# A helical minibinder against an archaeal response regulatory domain

The starting design is a 69-residue minibinder that rests two helices against a largely loop-built surface of an archaeal response regulatory domain-containing protein. All structures and binding effects described here are computed, and none has been measured.

Target sequence: MRVLAFEDSYDIESLLSSGNVDTNRLTIEQKWDSKDAIEMIKEFKPDILLLDHFMPPMKGLDVLREIILGVEKGELIRPQTIIGISSAGFANQAMLDAGADFAITKFNIANLEIWGEN

Starting binder: SREEKVREVGRQLVALARDFERDRAEALAHLRAAVREGDTVKTAETLIHIGEMIRYARVRTRSLLAQLQ

Predicted structure:
């Protein structure tokens, strides 16, 4: 299962493993900024995409909007699961409204059932 | 040209400032509500969010100004 994360403050693999996710069964790639995010999504072809909200040079919400537009135009394959991650719950709703499948605080990402606990 | 570059950086700086004020107004409203409700977790989460918002604006500003050097 291929995981691509755009997050500039926390090591996503560490957050997942500390929450008892078996990261040995995951191919995890993390970008610590949003530079060239669309091209990396096209090249990596993630099953699961994690998007932080405030990461320069492009906010995660803007990256998400470009993904949705690109999928509509047939320019990229939509990741199976798109997860908005933030520090504050109120920011999560904007990601859901824009088309994310889940939105959750960064400290709870391991609690999602998608990691194979179901 | 350099003059075109200065104008483009200026437009991006103004847009960044407007985005920041919108994000700041929203975040402060949520902070005030969380404090008023006595919600310690939401207060802490909102403060962390504000810190990330400020860092984003600072990094973007420095990057834009670097394009003029």

Helix 2 of the binder supplies most of the contacts. Its His49, Glu52, Met53 and Tyr56 gather around target Phe54, Arg55 pairs with target Asp8, and Arg60 lies over target Pro56 and Pro57. From helix 1, Asp23 pairs with target Lys59, while Glu26 and His30 cover target Phe90.

Each candidate is built from and compared with the baseline, the best design so far. Residues belong to the binder unless marked as the target's.

## The proline loop and the aromatic patch

The first candidate changes Asp19 to Gln and Arg60 to Trp, and it ranks lower. Asp19 grazes target Lys59, and Arg60 hydrogen-bonds to the backbone of target Pro57. A rigid indole may not reproduce that bond, but the candidate cannot be placed reliably enough to tell.

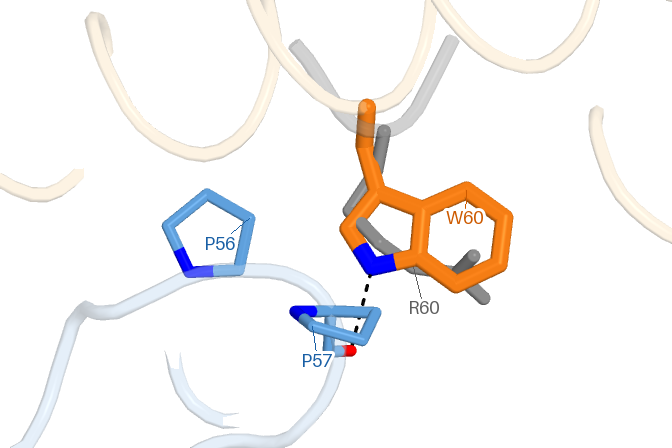
Arg60 to Trp beside target Pro56 and Pro57, with the old side chain gray, the new one orange and target residues blue. Throughout, dashed lines are the polar contacts of just the one model drawn; the text goes by what most predictions agree on, which may be fewer bonds.

Changing Thr46 to Ile and His49 to Phe is predicted to stabilize the complex. Position 46 only brushes target Phe90 either way. Phe49 keeps the histidine's contacts with target Phe54, Ala88 and Phe90, adds target His53 and Ala91, and gains a backbone hydrogen bond to target Ser87. A nonpolar ring plausibly suits this aromatic patch better, though neither change is tested alone. Both enter the baseline.

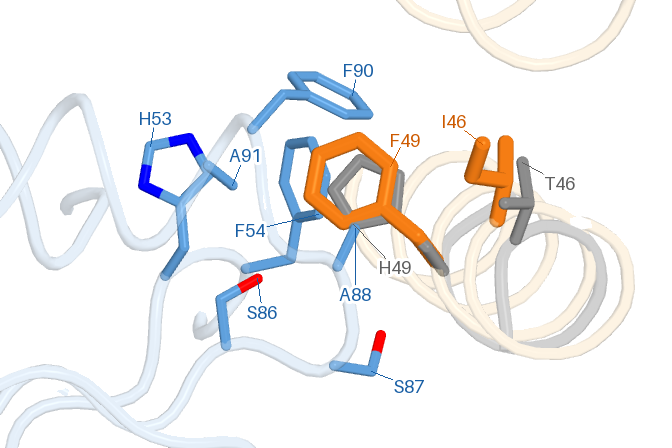
His49 to Phe and Thr46 to Ile among target His53, Phe54, Ser87, Ala88, Phe90 and Ala91.

With Glu26 to Arg and Val59 to Glu, the modelled interaction gets weaker. Both positions keep their partners, target Phe90 and Pro56 respectively, but a carboxylate is probably a poorer neighbour for proline than valine is. Contacts also lapse elsewhere, including the Arg60 hydrogen bond.

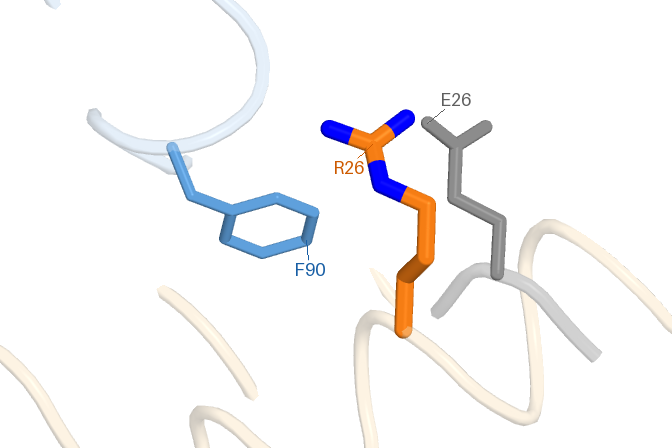
Glu26 to Arg against target Phe90.

## The acidic pocket and the rim

His30 to Phe with Glu52 to Phe is predicted to be strongly deleterious, and no dependable binding mode emerges. In the baseline, His30 touches target Phe90, while Glu52 bonds to target Ser87 and Lys106 despite lying near target Asp52. A phenyl ring at 52 could satisfy none of those polar groups, which may contribute.

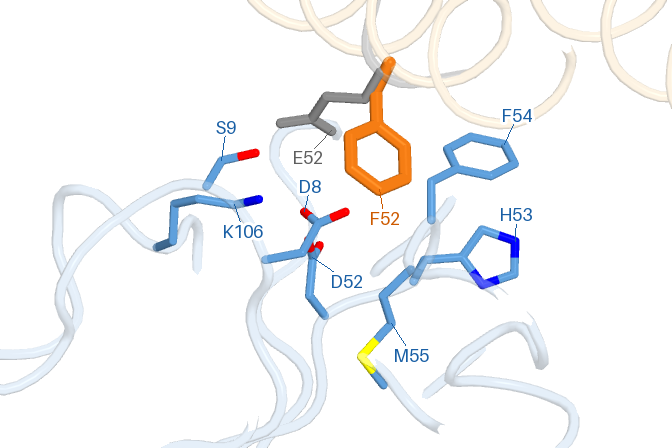
Glu52 to Phe, overlaid on the baseline pose, near target Asp8, Asp52, Phe54 and Lys106.

Glu45 to Leu with Arg60 to Tyr is predicted to be neutral, so the baseline stays. Where Glu45 only skims the surface, Leu45 meets target Phe107 and makes a backbone hydrogen bond to target Ser87. Tyr60 still covers both target prolines, but the hydrogen bonds from positions 60 and 52 disappear. Gains and losses may cancel.

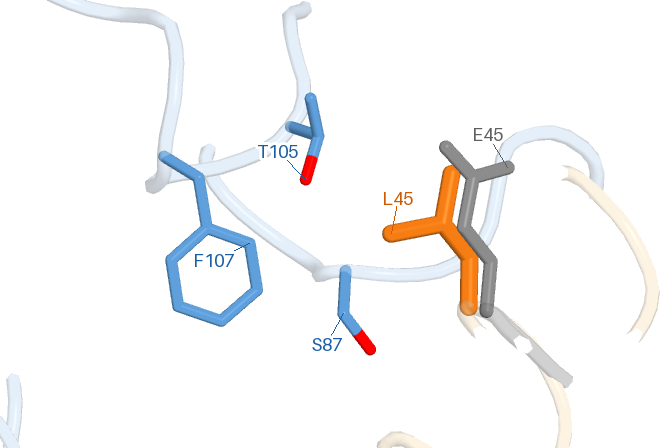
Glu45 to Leu near target Ser87, Thr105 and Phe107.

A candidate carrying Asp19 to Tyr and Arg60 to Thr ranks far lower. In this baseline Asp19 forms a salt bridge with target Lys59, which tyrosine hardly reaches. Threonine seems too short for the proline loop and holds no lasting contact, so each helix gives up an attachment.

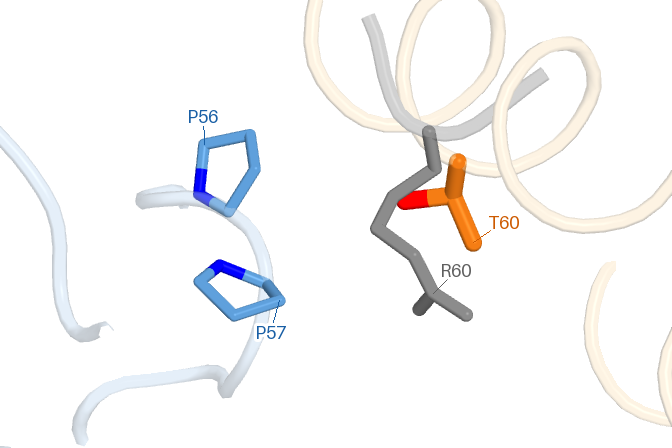
Arg60 to Thr beside target Pro56 and Pro57.

Pairing Asp19 to Tyr with Tyr56 to Thr is predicted to destabilize the complex severely. Tyr56 normally spreads across target Phe54, Met55, Pro56 and Lys59 and hydrogen-bonds to the backbone of target Pro57. Threonine is unlikely to fill that space, and the charge at 19 is also gone, although the new contacts are too uncertain to read.

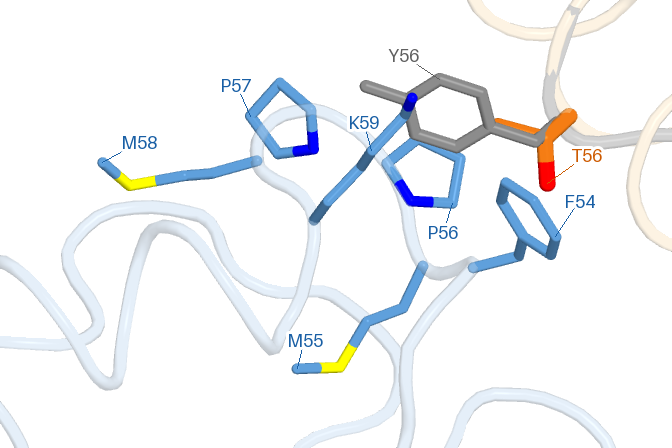
Tyr56 to Thr, overlaid on the baseline pose, along target Phe54 through Lys59.

Ile46 to Glu with Arg60 to Lys leaves the ranking about level, and neither is kept. Position 46 remains marginal, now brushing target Ala88 and Gly89. Lys60 loses the packing against the prolines but preserves the hydrogen bond to target Pro57, suggesting that another long, basic donor can serve here.

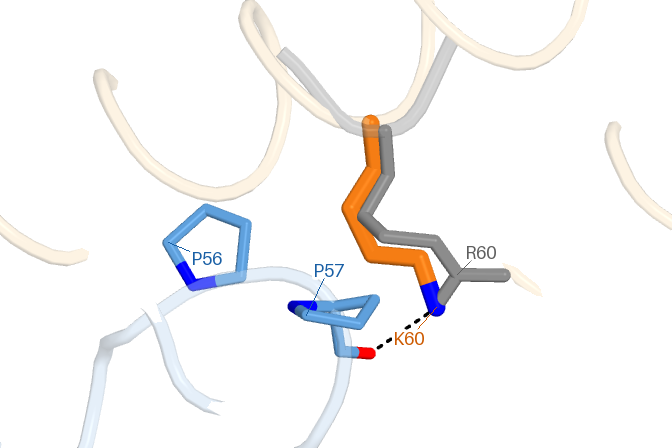
Arg60 to Lys beside target Pro56 and Pro57.

## The salt bridges at target Asp8 and Lys59

After His30 to Ser and Arg55 to Lys, the binder is predicted to bind more weakly. Ser30 still touches target Phe90, and Lys55 still pairs with target Asp8, but arginine's hydrogen bond to target Ser9 is lost. The branched guanidinium may offer more than charge, or the smaller residue at 30 may be the cost.

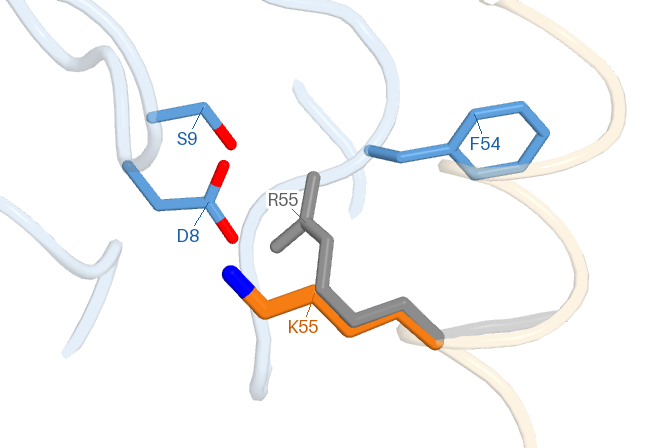
Arg55 to Lys near target Asp8, Ser9 and Phe54.

The modelled interaction gets much weaker with Asp19 to Val and Glu45 to Leu, and the binder's placement becomes uncertain. Valine cannot form the salt bridge to target Lys59. Since Leu45 is tolerated alongside Tyr60, suspicion falls on position 19, though this is an inference.

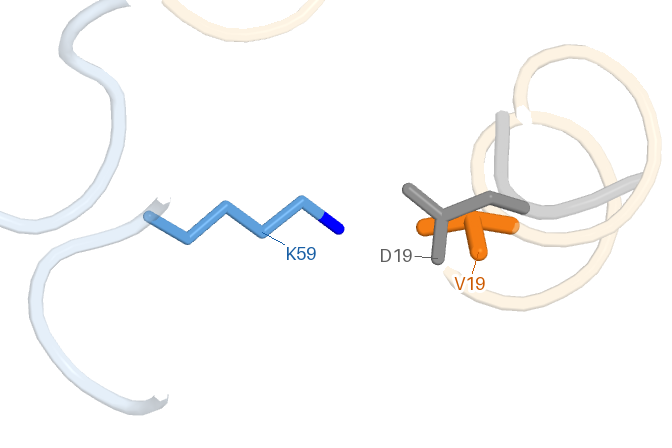
Asp19 to Val, overlaid on the baseline pose, opposite target Lys59.

Met53 to Ile with Arg55 to Ser ranks lower. Isoleucine stays against target Phe54, as methionine does, whereas serine reaches neither target Asp8 nor Ser9. Those missing polar links are the most visible explanation.

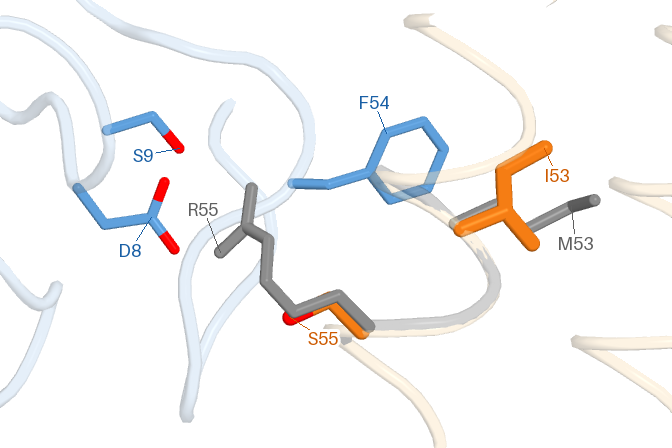
Arg55 to Ser and Met53 to Ile near target Asp8, Ser9 and Phe54.

Changing Glu26 to Leu and Arg55 to Tyr is predicted to be deleterious. Leu26 maintains contact with target Phe90, but Tyr55 only grazes target Asp8. Bulk apparently does not replace a positive charge facing that carboxylate.

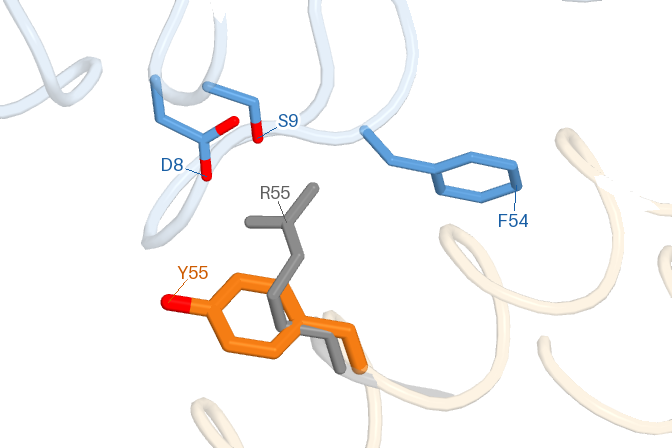
Arg55 to Tyr near target Asp8, Ser9 and Phe54.

With His30 to Met and Arg55 to Thr, binding is predicted to be far weaker. Met30 remains on target Phe90, while Thr55 loses hold of the target. Ile48, Phe49 and Arg60 also shed contacts, so a disturbance along helix 2 may explain the size of the drop.

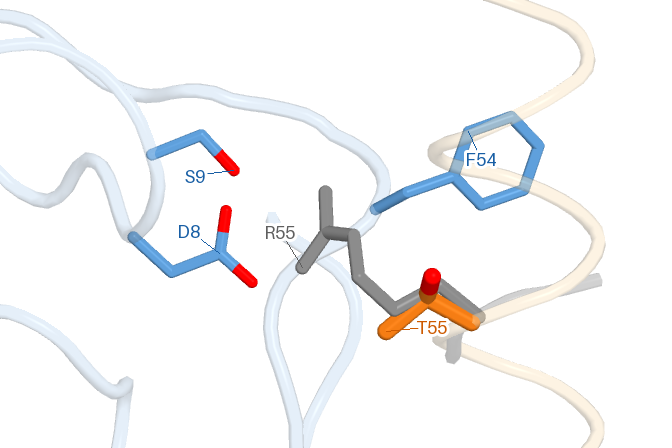
Arg55 to Thr near target Asp8, Ser9 and Phe54.

## Around target Phe54

The candidate with Phe49 to Tyr and Met53 to Leu ranks lower. Leu53 retains target Phe54, but Tyr49 loses target His53 and the backbone bond to target Ser87. The Asp19 salt bridge and Arg60 hydrogen bond also vanish, suggesting that even conservative changes here can shift how the binder sits.

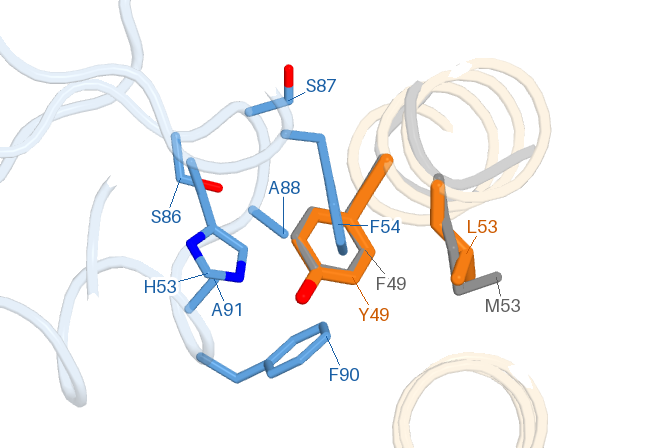
Phe49 to Tyr and Met53 to Leu among target His53, Phe54, Ser87 and Phe90.

Asp23 to Pro with Met53 to Gln is predicted to destabilize the complex greatly. Both original residues touch target Phe54, and Asp23 also pairs with target Lys59. No trustworthy arrangement is found, but proline probably distorts helix 1, and glutamine brings a polar amide to a hydrophobic contact.

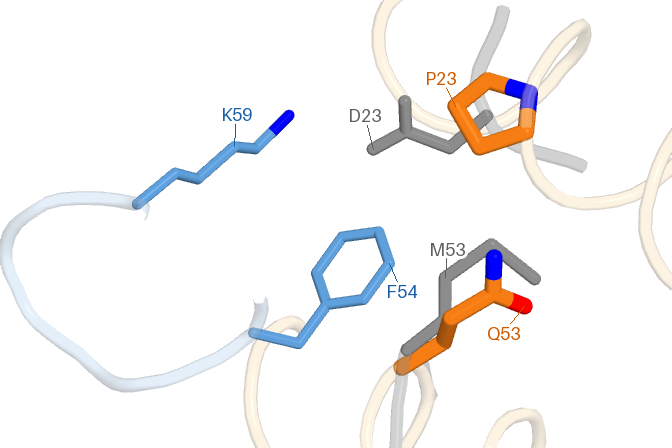
Asp23 to Pro and Met53 to Gln near target Phe54 and Lys59.

Combining Asp23 to Tyr with Glu26 to Asp makes the modelled interaction much weaker. Tyr23 lies against target His53, Phe54 and Lys59 but forfeits the salt bridge, while Asp26 stays on target Phe90. Phe49 loses target His53 and Arg55 loses target Ser9, so the added ring may disturb more than it contributes.

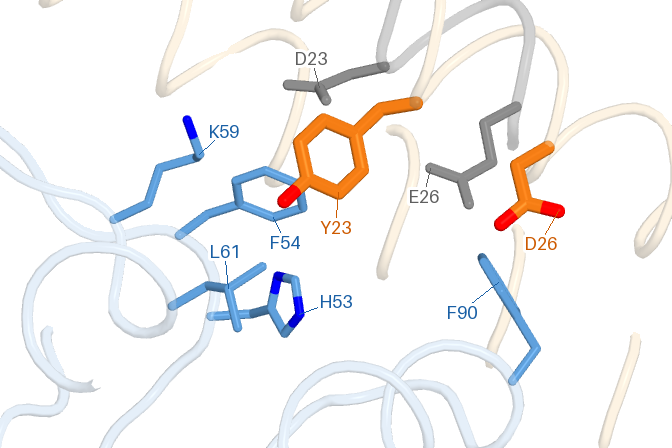
Asp23 to Tyr and Glu26 to Asp near target His53, Phe54, Lys59 and Phe90.

With Glu52 to Lys and Ala57 to Phe, the binder is predicted to bind more tightly. Where glutamate faces the like charge of target Asp52, lysine forms salt bridges with target Glu7, Asp8 and Asp52 and still touches target Phe54. That appears to outweigh its lost bond to target Ser87 and its closeness to the positive target Lys106. Glu45 also gains a backbone hydrogen bond to target Ser87. Position 57 has no persistent target contact before or after, so Lys52 is the likelier cause, though it is not isolated. Both changes join the baseline.

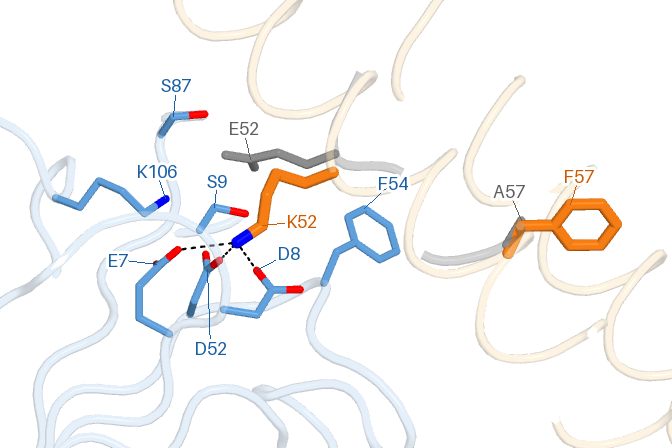
Glu52 to Lys and Ala57 to Phe, with target Glu7, Asp8, Asp52, Phe54 and Lys106.

Changing Phe49 to His and Lys52 to Glu gives a candidate that ranks far lower. His49 gives up target His53, Ala91 and the bond to target Ser87. Glu52 recovers target Ser87 and Lys106 but trades the bridges to the acidic pocket for repulsion. Ile46 and Phe57 remain, so positions 49 and 52 matter as a pair, although their shares cannot be separated.

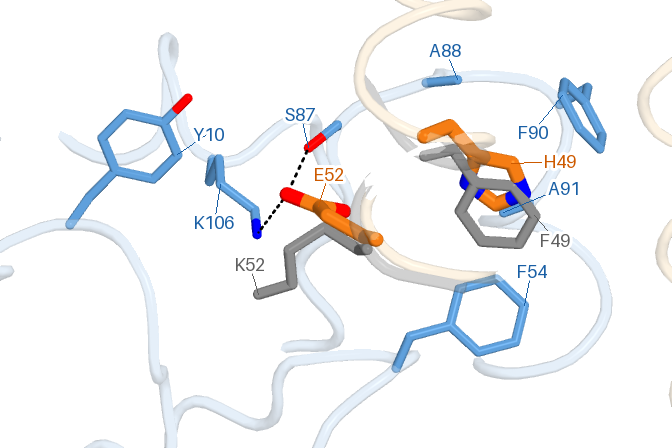
Phe49 to His and Lys52 to Glu among target Phe54, Ser87, Phe90, Ala91 and Lys106.

## The whole interface

The best design carries Thr46 to Ile, His49 to Phe, Glu52 to Lys and Ala57 to Phe. It ranks far higher than the start, and its interface is predicted with confidence.

Final binder: SREEKVREVGRQLVALARDFERDRAEALAHLRAAVREGDTVKTAEILIFIGKMIRYFRVRTRSLLAQLQ

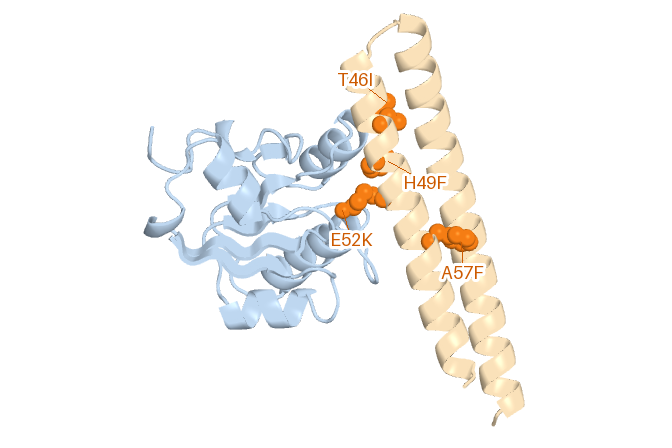
The final complex, with the target pale blue, the binder pale orange and side chains that differ from the start as orange spheres.

The predictions favor a hydrophobic centre flanked by matched charges. On helix 2, that means phenylalanine at 49 against target Phe54 and Phe90, with Met53 and Tyr56 extending the cover toward the proline loop. Lysine at 52 suits the acidic pocket, and arginine at 55 suits target Asp8. On helix 1, aspartates at 19 and 23 complement target Lys59, while Glu26 and His30 cover target Phe90.

Positions 45 and 46 appear more permissive, and 60 seems to accept lysine or tyrosine, which still reach the proline loop. Because the changes come in pairs, these individual preferences remain inferences. The predictions argue against removing the charges at 19, 23 or 55, placing an acid or a phenyl ring at 52, shrinking Tyr56, or adding polarity at 49 and 53.